# Fitting a nanobody to the surface of PilT

The surface in question is a largely helical patch on the twitching motility protein PilT from Rickettsiales, where aromatic and aliphatic side chains lie among charged ones. The sequence shown may be a single domain of the protein.

Target sequence: MKAVFDTNILIDYLSGNLLTYKELKLYKNPQISIITKMEILVGASKDNQEMIREFLDNFTIINLNEEIAEVTVGIRKEHKIKLPDAIIWATAKYSNSLLITRNTKDFPAQAPDIKIPYNI

Starting nanobody: QVQLVESGGGLVQAGGSLRLSCAASGSPIRLYLMGWYRQAPGKQRELVAAIELEGDTIYADSVKGRFTISRGNAKNTVYLQMNSLSVEDTAVYYCAASMFLRVGLMRDEANVKYWGQGTQVTVSS

Structure prediction before any mutation:
């Protein structure tokens, strides 16, 4: 099974959460949206940027394209989800992947393609 | 940047023990897969042991049961306890670190991101 990881999961890892490491190990080729890469790098400092880029290199980065944009529009019409989150979920749908996230507020936890790997 | 510094190498009689240490700086080792490689004269460098972030370990068959890798995250240090040493264990031992998603691949040294300078272990008969 393939997976796209939401930004909050990557932040958990960078904070040293071992549950996150256990989840990441389940997938041979973990994926992220280009949006997640941007969100992580925006939060990086000059002191840790090199380490963070090294971490991000472990993921397959899926760029925004016209097909993902159309799926994003569909998600926005069906759900009240902010555009970055909608793009991330659309990226998972585009790549036939689970979306791995802790965001139960914005994502419907019962959706068959969403996985909540742990609670904090 | 992670910097790795090995210590604890030296001369030891066959059957004896040594404990290698690898002190890390620049980043906390809790974010890294840590390992030990060795290179004997005239041989390719080989993985000896590696330890995952959650503490799971892998060992080369030639050292299994005799060597133990461990990590002290509070001291930012990884250790290799070497028991029942034989002449075949004579080598330069290198500390190695890689980011988490390269851990199944620590057997391939091309996946190692950071190396120590190496410490000589010599086992006399």
């Amino acid at each position: 099974m393939k997976a796209v990881f939401d930004t909050n999961i990557l932040i958990d890892y960078l904070s040293g959460n071992l549950l996150t490491y256990k989840e990441l190990k389940l997938y041979k080729n973990p994926q992220i949206s280009i949006i997640t890469k941007m969100e992580i790098l925006v939060g990086a400092s000059k002191d840790n940027q090199e380490m963070i880029r090294e971490f991000l290199d472990n993921f397959t980065i899926i760029n925004l394209n016209e097909e993902i944009a159309e799926v994003t529009v569909g998600i926005r019409k069906e759900h009240k989800i902010k555009l970055p989150d909608a793009i991330i979920w659309a990226t998972a749908k585009y790549s036939n992947s689970l979306l791995i996230t802790r965001n139960t507020k914005d994502f419907p936890a019962q959706a068959p393609d969403i996985k909540i790997p742990y609670n904090i | 940047q992670v910097q790795l510094v090995e210590s604890g190498g030296g001369l030891v009689q066959a059957g004896g023990s040594l404990r290698l240490s690898c002190a890390a700086s620049g980043s906390p080792i809790r974010l890294y897969l840590m390992g030990w490689y060795r290179q004997a004269p005239g041989k390719q460098r080989e993985l000896v042991a590696a330890i995952e972030l959650e503490g799971d370990t892998i060992y080369a068959d030639s050292v299994k049961g005799r060597f133990t890798i461990s990590r002290g995250n509070a001291k930012n240090t990884v250790y290799l306890q070497m028991n029942s040493l034989s002449v075949e264990d004579t080598a330069v031992y290198y500390c190695a670190a890689s980011m988490f998603l390269r851990v199944g691949l620590m057997r391939d040294e091309a996946n190692v991101k950071y190396w120590g300078q190496g410490t000589q272990v010599t086992v006399s008969s």

Every structure and outcome here comes from computation, and nothing has been measured. Numbering runs sequentially along each chain rather than by an antibody scheme, and residues belong to the binder unless assigned to the target. Each variant is compared with its parent, the best design so far.

## 1. Met99Leu

Does the binder attach better after Met99Leu?

Prediction: No, it attaches less well. Neither the parent nor this CDR3 variant can be placed reliably on the target, so contacts offer no explanation.

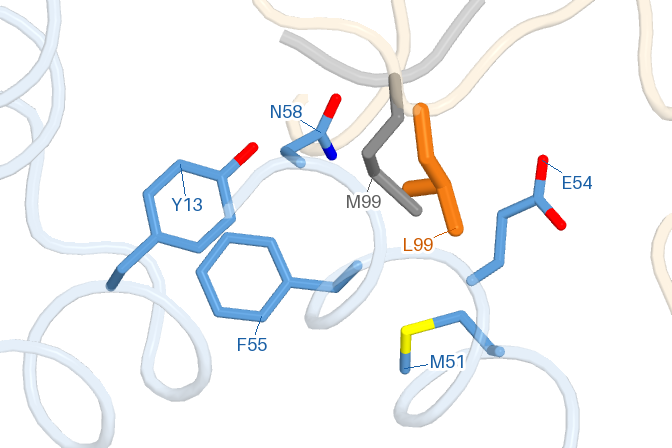
Met99Leu near target Tyr13, Met51 and Phe55, with the old side chain gray, the new one orange and target residues blue. Throughout, dashed lines are the polar contacts of just the one model drawn; the text goes by what most predictions agree on, which may be fewer bonds.

## 2. Leu53Ile

How does Leu53Ile alter recognition of the target?

Prediction: Recognition worsens. The mutation moves a branch closer to the CDR2 backbone, but the binding geometry remains too uncertain to interpret.

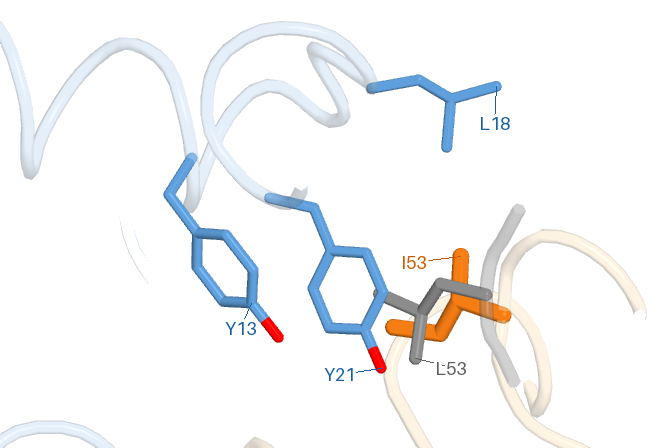
Leu53Ile with target Tyr13, Leu18 and Tyr21.

## 3. Glu52Asp

Does Glu52Asp reduce affinity?

Prediction: No, affinity seems to increase, and the mutation is kept. A credible pose emerges, in which Asp52 of CDR2 rests against target Tyr21, hydrogen-bonds to it and forms a salt bridge with target Lys25. The shorter side chain probably holds the same charge at a more suitable distance.

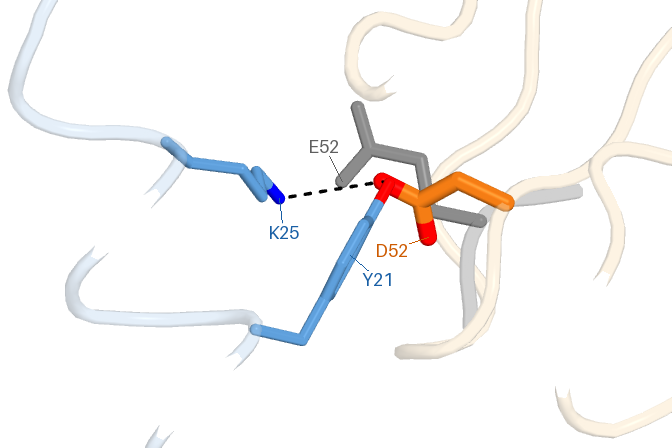
Glu52Asp with target Tyr21 and Lys25.

## 4. Pro28Phe

Is attachment better with Pro28Phe?

Prediction: Yes, far better, and this becomes the parent. Proline in CDR1 has no lasting partner, whereas phenylalanine lies against target Asn48 and Met51. Leu31 and Tyr32 also reach that methionine, and Tyr32 hydrogen-bonds to target Glu54. A larger hydrophobic group and a freer backbone may both help the loop settle.

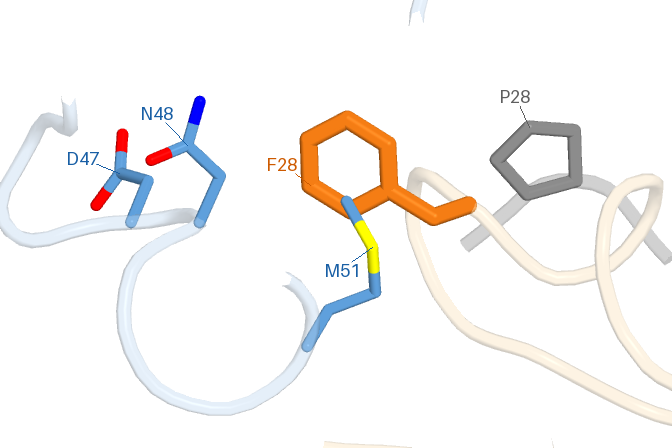
Pro28Phe with target Asp47, Asn48 and Met51.

## 5. Asp56Pro

What does Asp56Pro do to recognition?

Prediction: Recognition worsens. This CDR2 position gives up its salt bridge with target Lys25, and Leu53 leaves target Tyr13. Proline's backbone constraint may matter more than the missing charge.

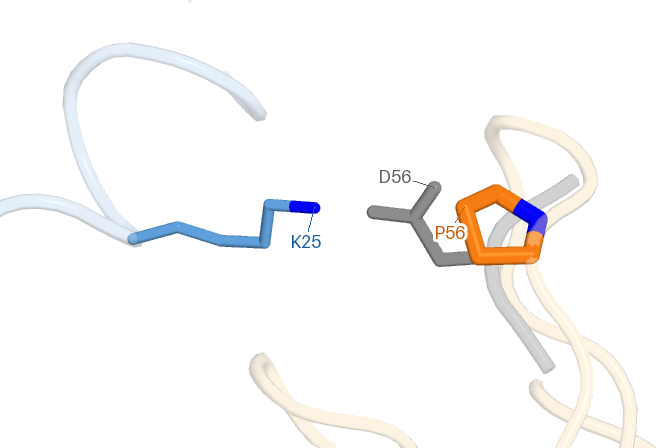
Asp56Pro with target Lys25.

## 6. Met99Leu/Arg102Asp

Does Met99Leu/Arg102Asp lower affinity?

Prediction: Yes, affinity seems to decrease. In CDR3, Leu99 keeps methionine's contacts with target Met51, Glu54 and Phe55 but misses Tyr13, while Asp102 loses arginine's contact with target Lys28. New backbone hydrogen bonds apparently fail to compensate, and either mutation could be responsible.

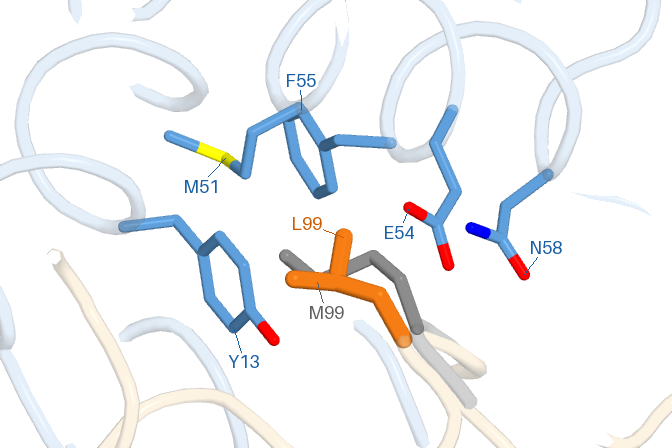
Met99Leu with target Tyr13, Met51, Glu54 and Phe55.

## 7. Leu53Trp/Phe100His

Does the binder hold on better after Leu53Trp/Phe100His?

Prediction: No, it holds less well. Trp53 extends leucine's footprint on target Tyr13 and Tyr21 to Gly16, Asn17 and Leu18. His100 in CDR3 hydrogen-bonds to target Asn58, which phenylalanine only grazes. These added contacts do not explain the decline.

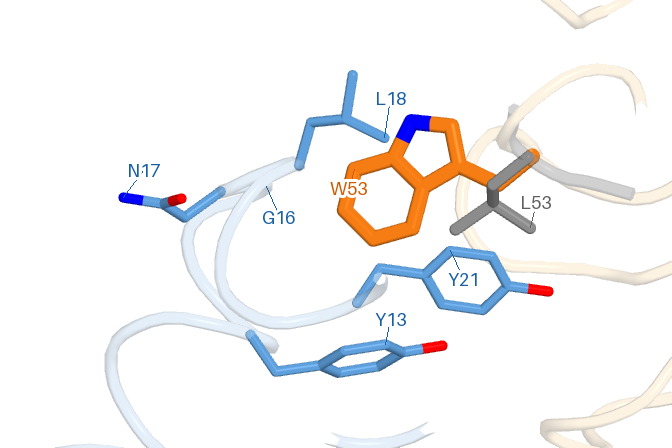
Leu53Trp with target Tyr13, Gly16, Asn17, Leu18 and Tyr21.

## 8. Tyr32Lys/Tyr114Ala

How does Tyr32Lys/Tyr114Ala affect recognition?

Prediction: Recognition worsens. Both tyrosines, in CDR1 and CDR3 respectively, touch and hydrogen-bond to target Glu54. Lys32 retains only a contact with target Met51, and Ala114 has no stable partner. Removing both bonds to the glutamate is a plausible cost.

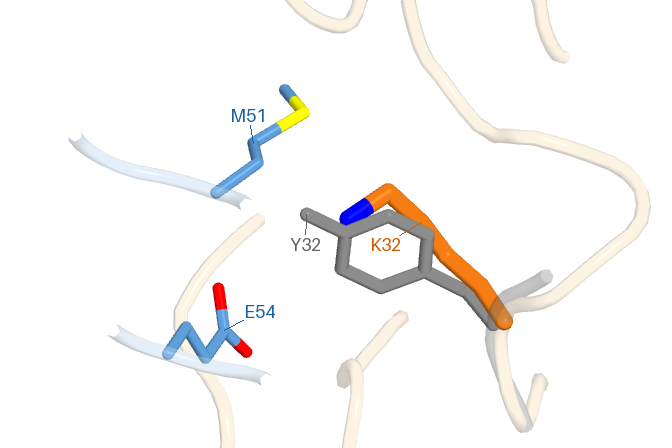
Tyr32Lys with target Met51 and Glu54.

## 9. Tyr32Ala/Lys113Asn

Does Tyr32Ala/Lys113Asn weaken binding?

Prediction: No, affinity seems to rise, and both mutations carry forward. Ala32 gives up target Met51 and Glu54, while Asn113 in CDR3 touches that glutamate as lysine does. Phe28 gains target Leu14 and Ile52, and framework Val2 gains target Met51. A smaller residue 32 may let CDR1 reseat, though neither mutation is tested alone.

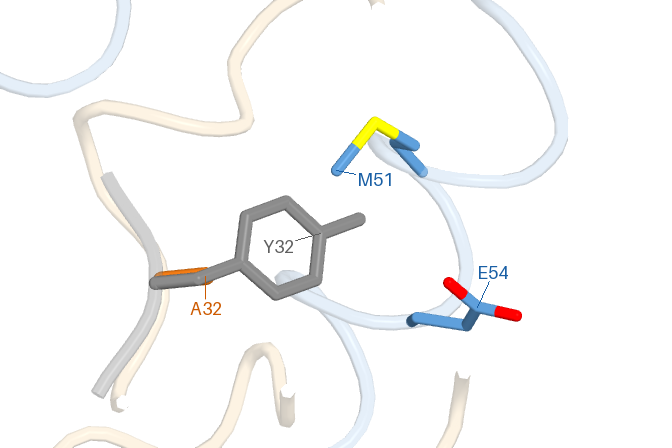
Tyr32Ala with target Met51 and Glu54.

## 10. Phe100His/Leu101Ser

Does Phe100His/Leu101Ser improve attachment?

Prediction: No, the binder attaches far less well. Leu101 in CDR3 nestles among target Tyr13, Tyr21, Leu24 and Asn58, whereas serine keeps only a backbone hydrogen bond to target Tyr21. His100 adds a hydrogen bond to target Asn58, but Tyr114 leaves target Glu54. The lost hydrophobic packing is the likeliest cause.

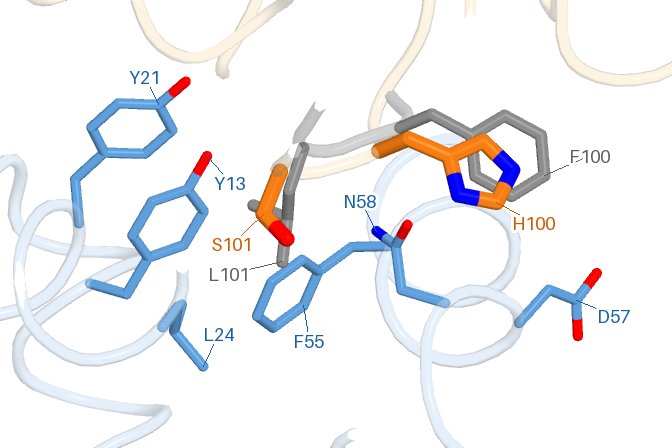
Phe100His/Leu101Ser with target Tyr13, Tyr21, Leu24 and Asn58.

## 11. Phe28Leu/Phe100Arg

How does recognition respond to Phe28Leu/Phe100Arg?

Prediction: Recognition improves, and the pair is kept. Leu28 retains target Asn48, Met51 and Ile52 but loses Leu14. Arg100 merely brushes target Asp57 and Asn58, where phenylalanine rests on the latter. Elsewhere, Leu101 gains target Phe55 and Tyr114 gains target Glu50. Arginine may suit this polar edge, but the two effects cannot be separated.

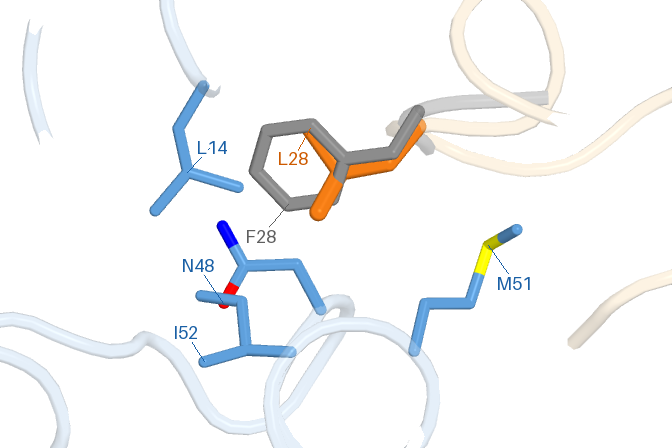
Phe28Leu with target Leu14, Asn48, Met51 and Ile52.

## 12. Met99Tyr/Leu101Asn

Does Met99Tyr/Leu101Asn reduce affinity?

Prediction: Yes, affinity seems to fall sharply. Tyr99 loses target Met51 and the backbone hydrogen bond to target Asn58. Asn101 bonds to the backbone of target Leu24 and Tyr27 but abandons leucine's packing against target Tyr13, Tyr21 and Phe55. Polar bonds appear a poor substitute for covering these rings, although Tyr99 may share the blame.

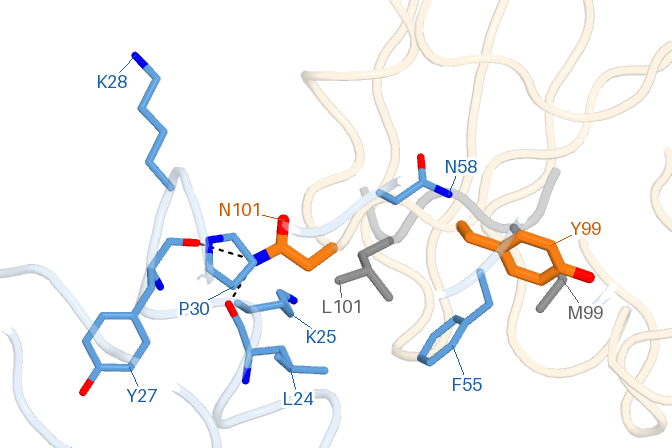
Met99Tyr/Leu101Asn with target Leu24, Tyr27, Phe55 and Asn58.

## 13. Leu28Phe/Asn113Trp

Does the binder attach better after Leu28Phe/Asn113Trp?

Prediction: No, it attaches less well. Phe28 regains target Leu14 and Trp113 adds a hydrogen bond to target Glu54, while Ile29 slips off target Met51. These mixed changes give no clear reason.

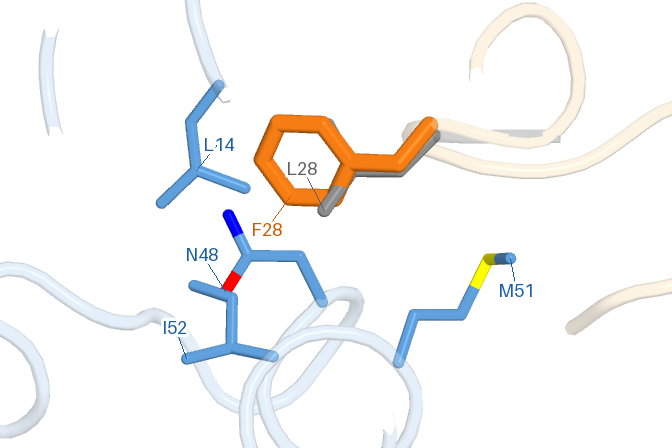
Leu28Phe with target Leu14, Asn48, Met51 and Ile52.

## 14. Leu28Ile/Leu33Tyr

How does Leu28Ile/Leu33Tyr alter recognition?

Prediction: Recognition worsens greatly. Leu28 sits against target Asn48, Met51 and Ile52, whereas isoleucine only skims the methionine. Residue 33 hardly reaches target Tyr21 in either form. Ile29 and Arg30 find new contacts, but Leu31 loses its packing and backbone hydrogen bond with target Tyr13. Isoleucine's branching or tyrosine's bulk may displace CDR1.

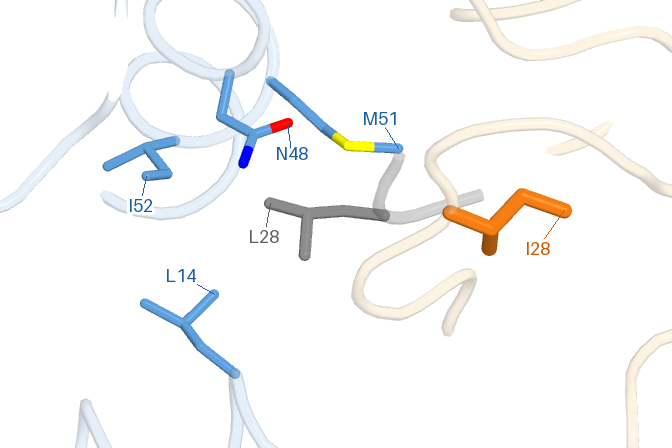
Leu28Ile with target Leu14, Asn48, Met51 and Ile52.

## 15. Asp56Leu

Does Asp56Leu lower affinity?

Prediction: No, affinity seems steady, and the parent stays. The salt bridge to target Lys25 disappears with nothing in its place. It may be dispensable because the binder's Asp52 and Glu54 also pair with that lysine.

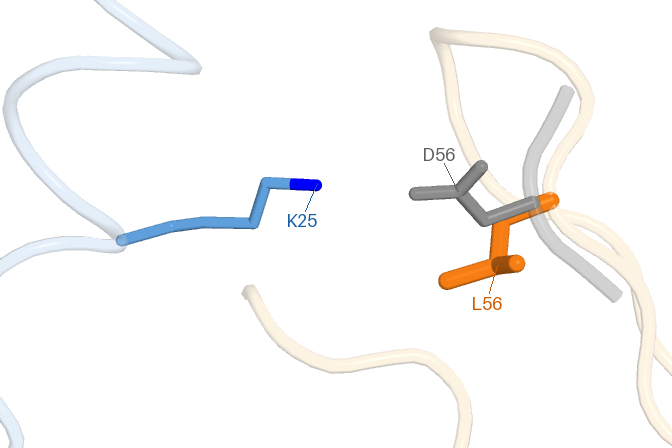
Asp56Leu with target Lys25.

## 16. Arg102Leu

Is attachment better with Arg102Leu?

Prediction: No, about as before, so arginine remains. It touches target Lys28 and hydrogen-bonds to the backbone of target Lys25, whereas leucine simply leans on the latter residue. The exchange appears roughly even.

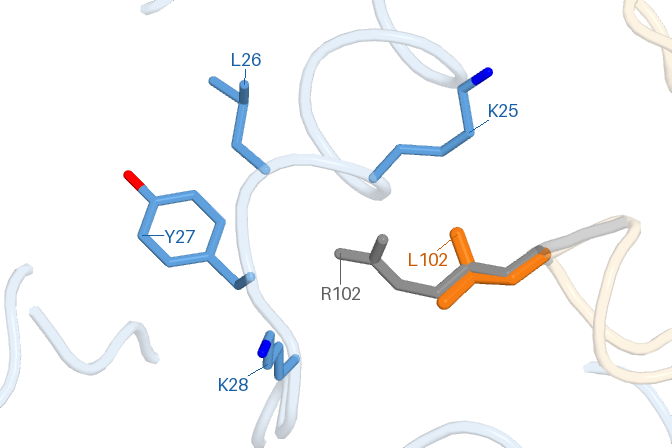
Arg102Leu with target Lys25 and Lys28.

## 17. Glu54Asp

What does the binder mutation Glu54Asp do to recognition?

Prediction: Recognition is essentially unchanged, and the parent stays. Either acid at this CDR2 position touches target Tyr21 and forms salt bridges with target Lys22 and Lys25, whose flexibility probably absorbs the difference in length.

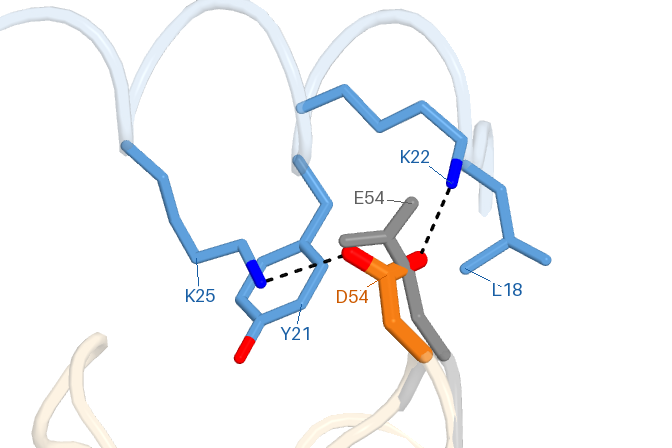
Glu54Asp with target Tyr21, Lys22 and Lys25.

## 18. Leu53Ile

Does Leu53Ile reduce the current parent's affinity?

Prediction: No, affinity seems steady, and leucine is retained. Isoleucine keeps target Leu18 and Tyr21 but loses Tyr13. The same mutation sets back the starting design, so its effect appears to depend on context.

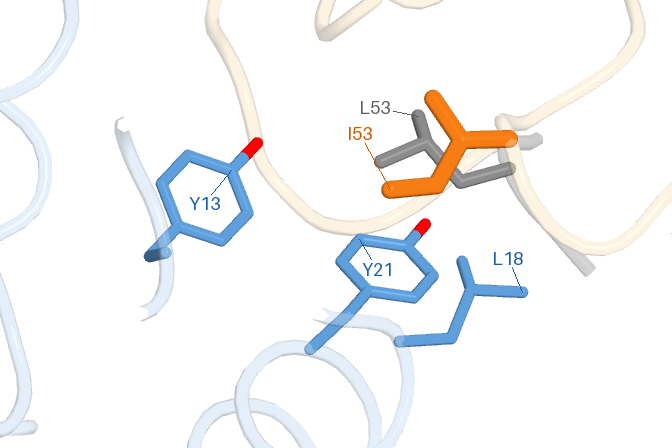
Leu53Ile with target Tyr13, Leu18 and Tyr21.

## What does this target want from a binder?

The best design overall is variant 11, which differs from the start by Pro28Leu/Tyr32Ala/Glu52Asp/Phe100Arg/Lys113Asn. It is predicted to bind far better, with a confidently modelled interface.

Final sequence: QVQLVESGGGLVQAGGSLRLSCAASGSLIRLALMGWYRQAPGKQRELVAAIDLEGDTIYADSVKGRFTISRGNAKNTVYLQMNSLSVEDTAVYYCAASMRLRVGLMRDEANVNYWGQGTQVTVSS

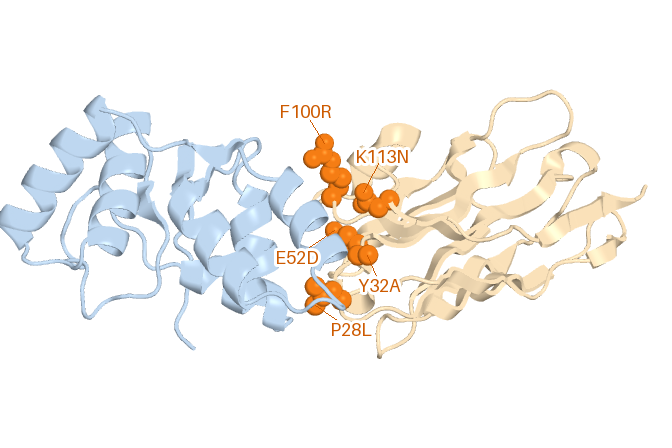
The final complex, with the target pale blue, the binder pale orange and side chains that differ from the start as orange spheres.

The predictions favor hydrophobic side chains of particular shapes. In CDR3, Leu101 covers target Tyr13, Tyr21, Leu24 and Phe55, while Met99 lies across target Met51 and Phe55, and both make backbone hydrogen bonds to target Asn58. In CDR1, leucine or phenylalanine at 28 suits the patch around target Met51, with Leu31 holding target Tyr13.

Among polar contacts, they favor a short acid at 52 for target Tyr21 and Lys25, accept either acid at 54, and retain Tyr114 against target Glu54. Ala32, Arg100 and Asn113 are supported only as members of paired mutations. Positions 56 and 102 tolerate leucine.

The predictions disfavor proline at 56 and, most strongly, the variants carrying a polar residue at 101 or Ile28 together with Tyr33. Variants with tryptophan at 53 or 113 also fare worse despite new contacts, so touching more of this target does not by itself improve predicted binding.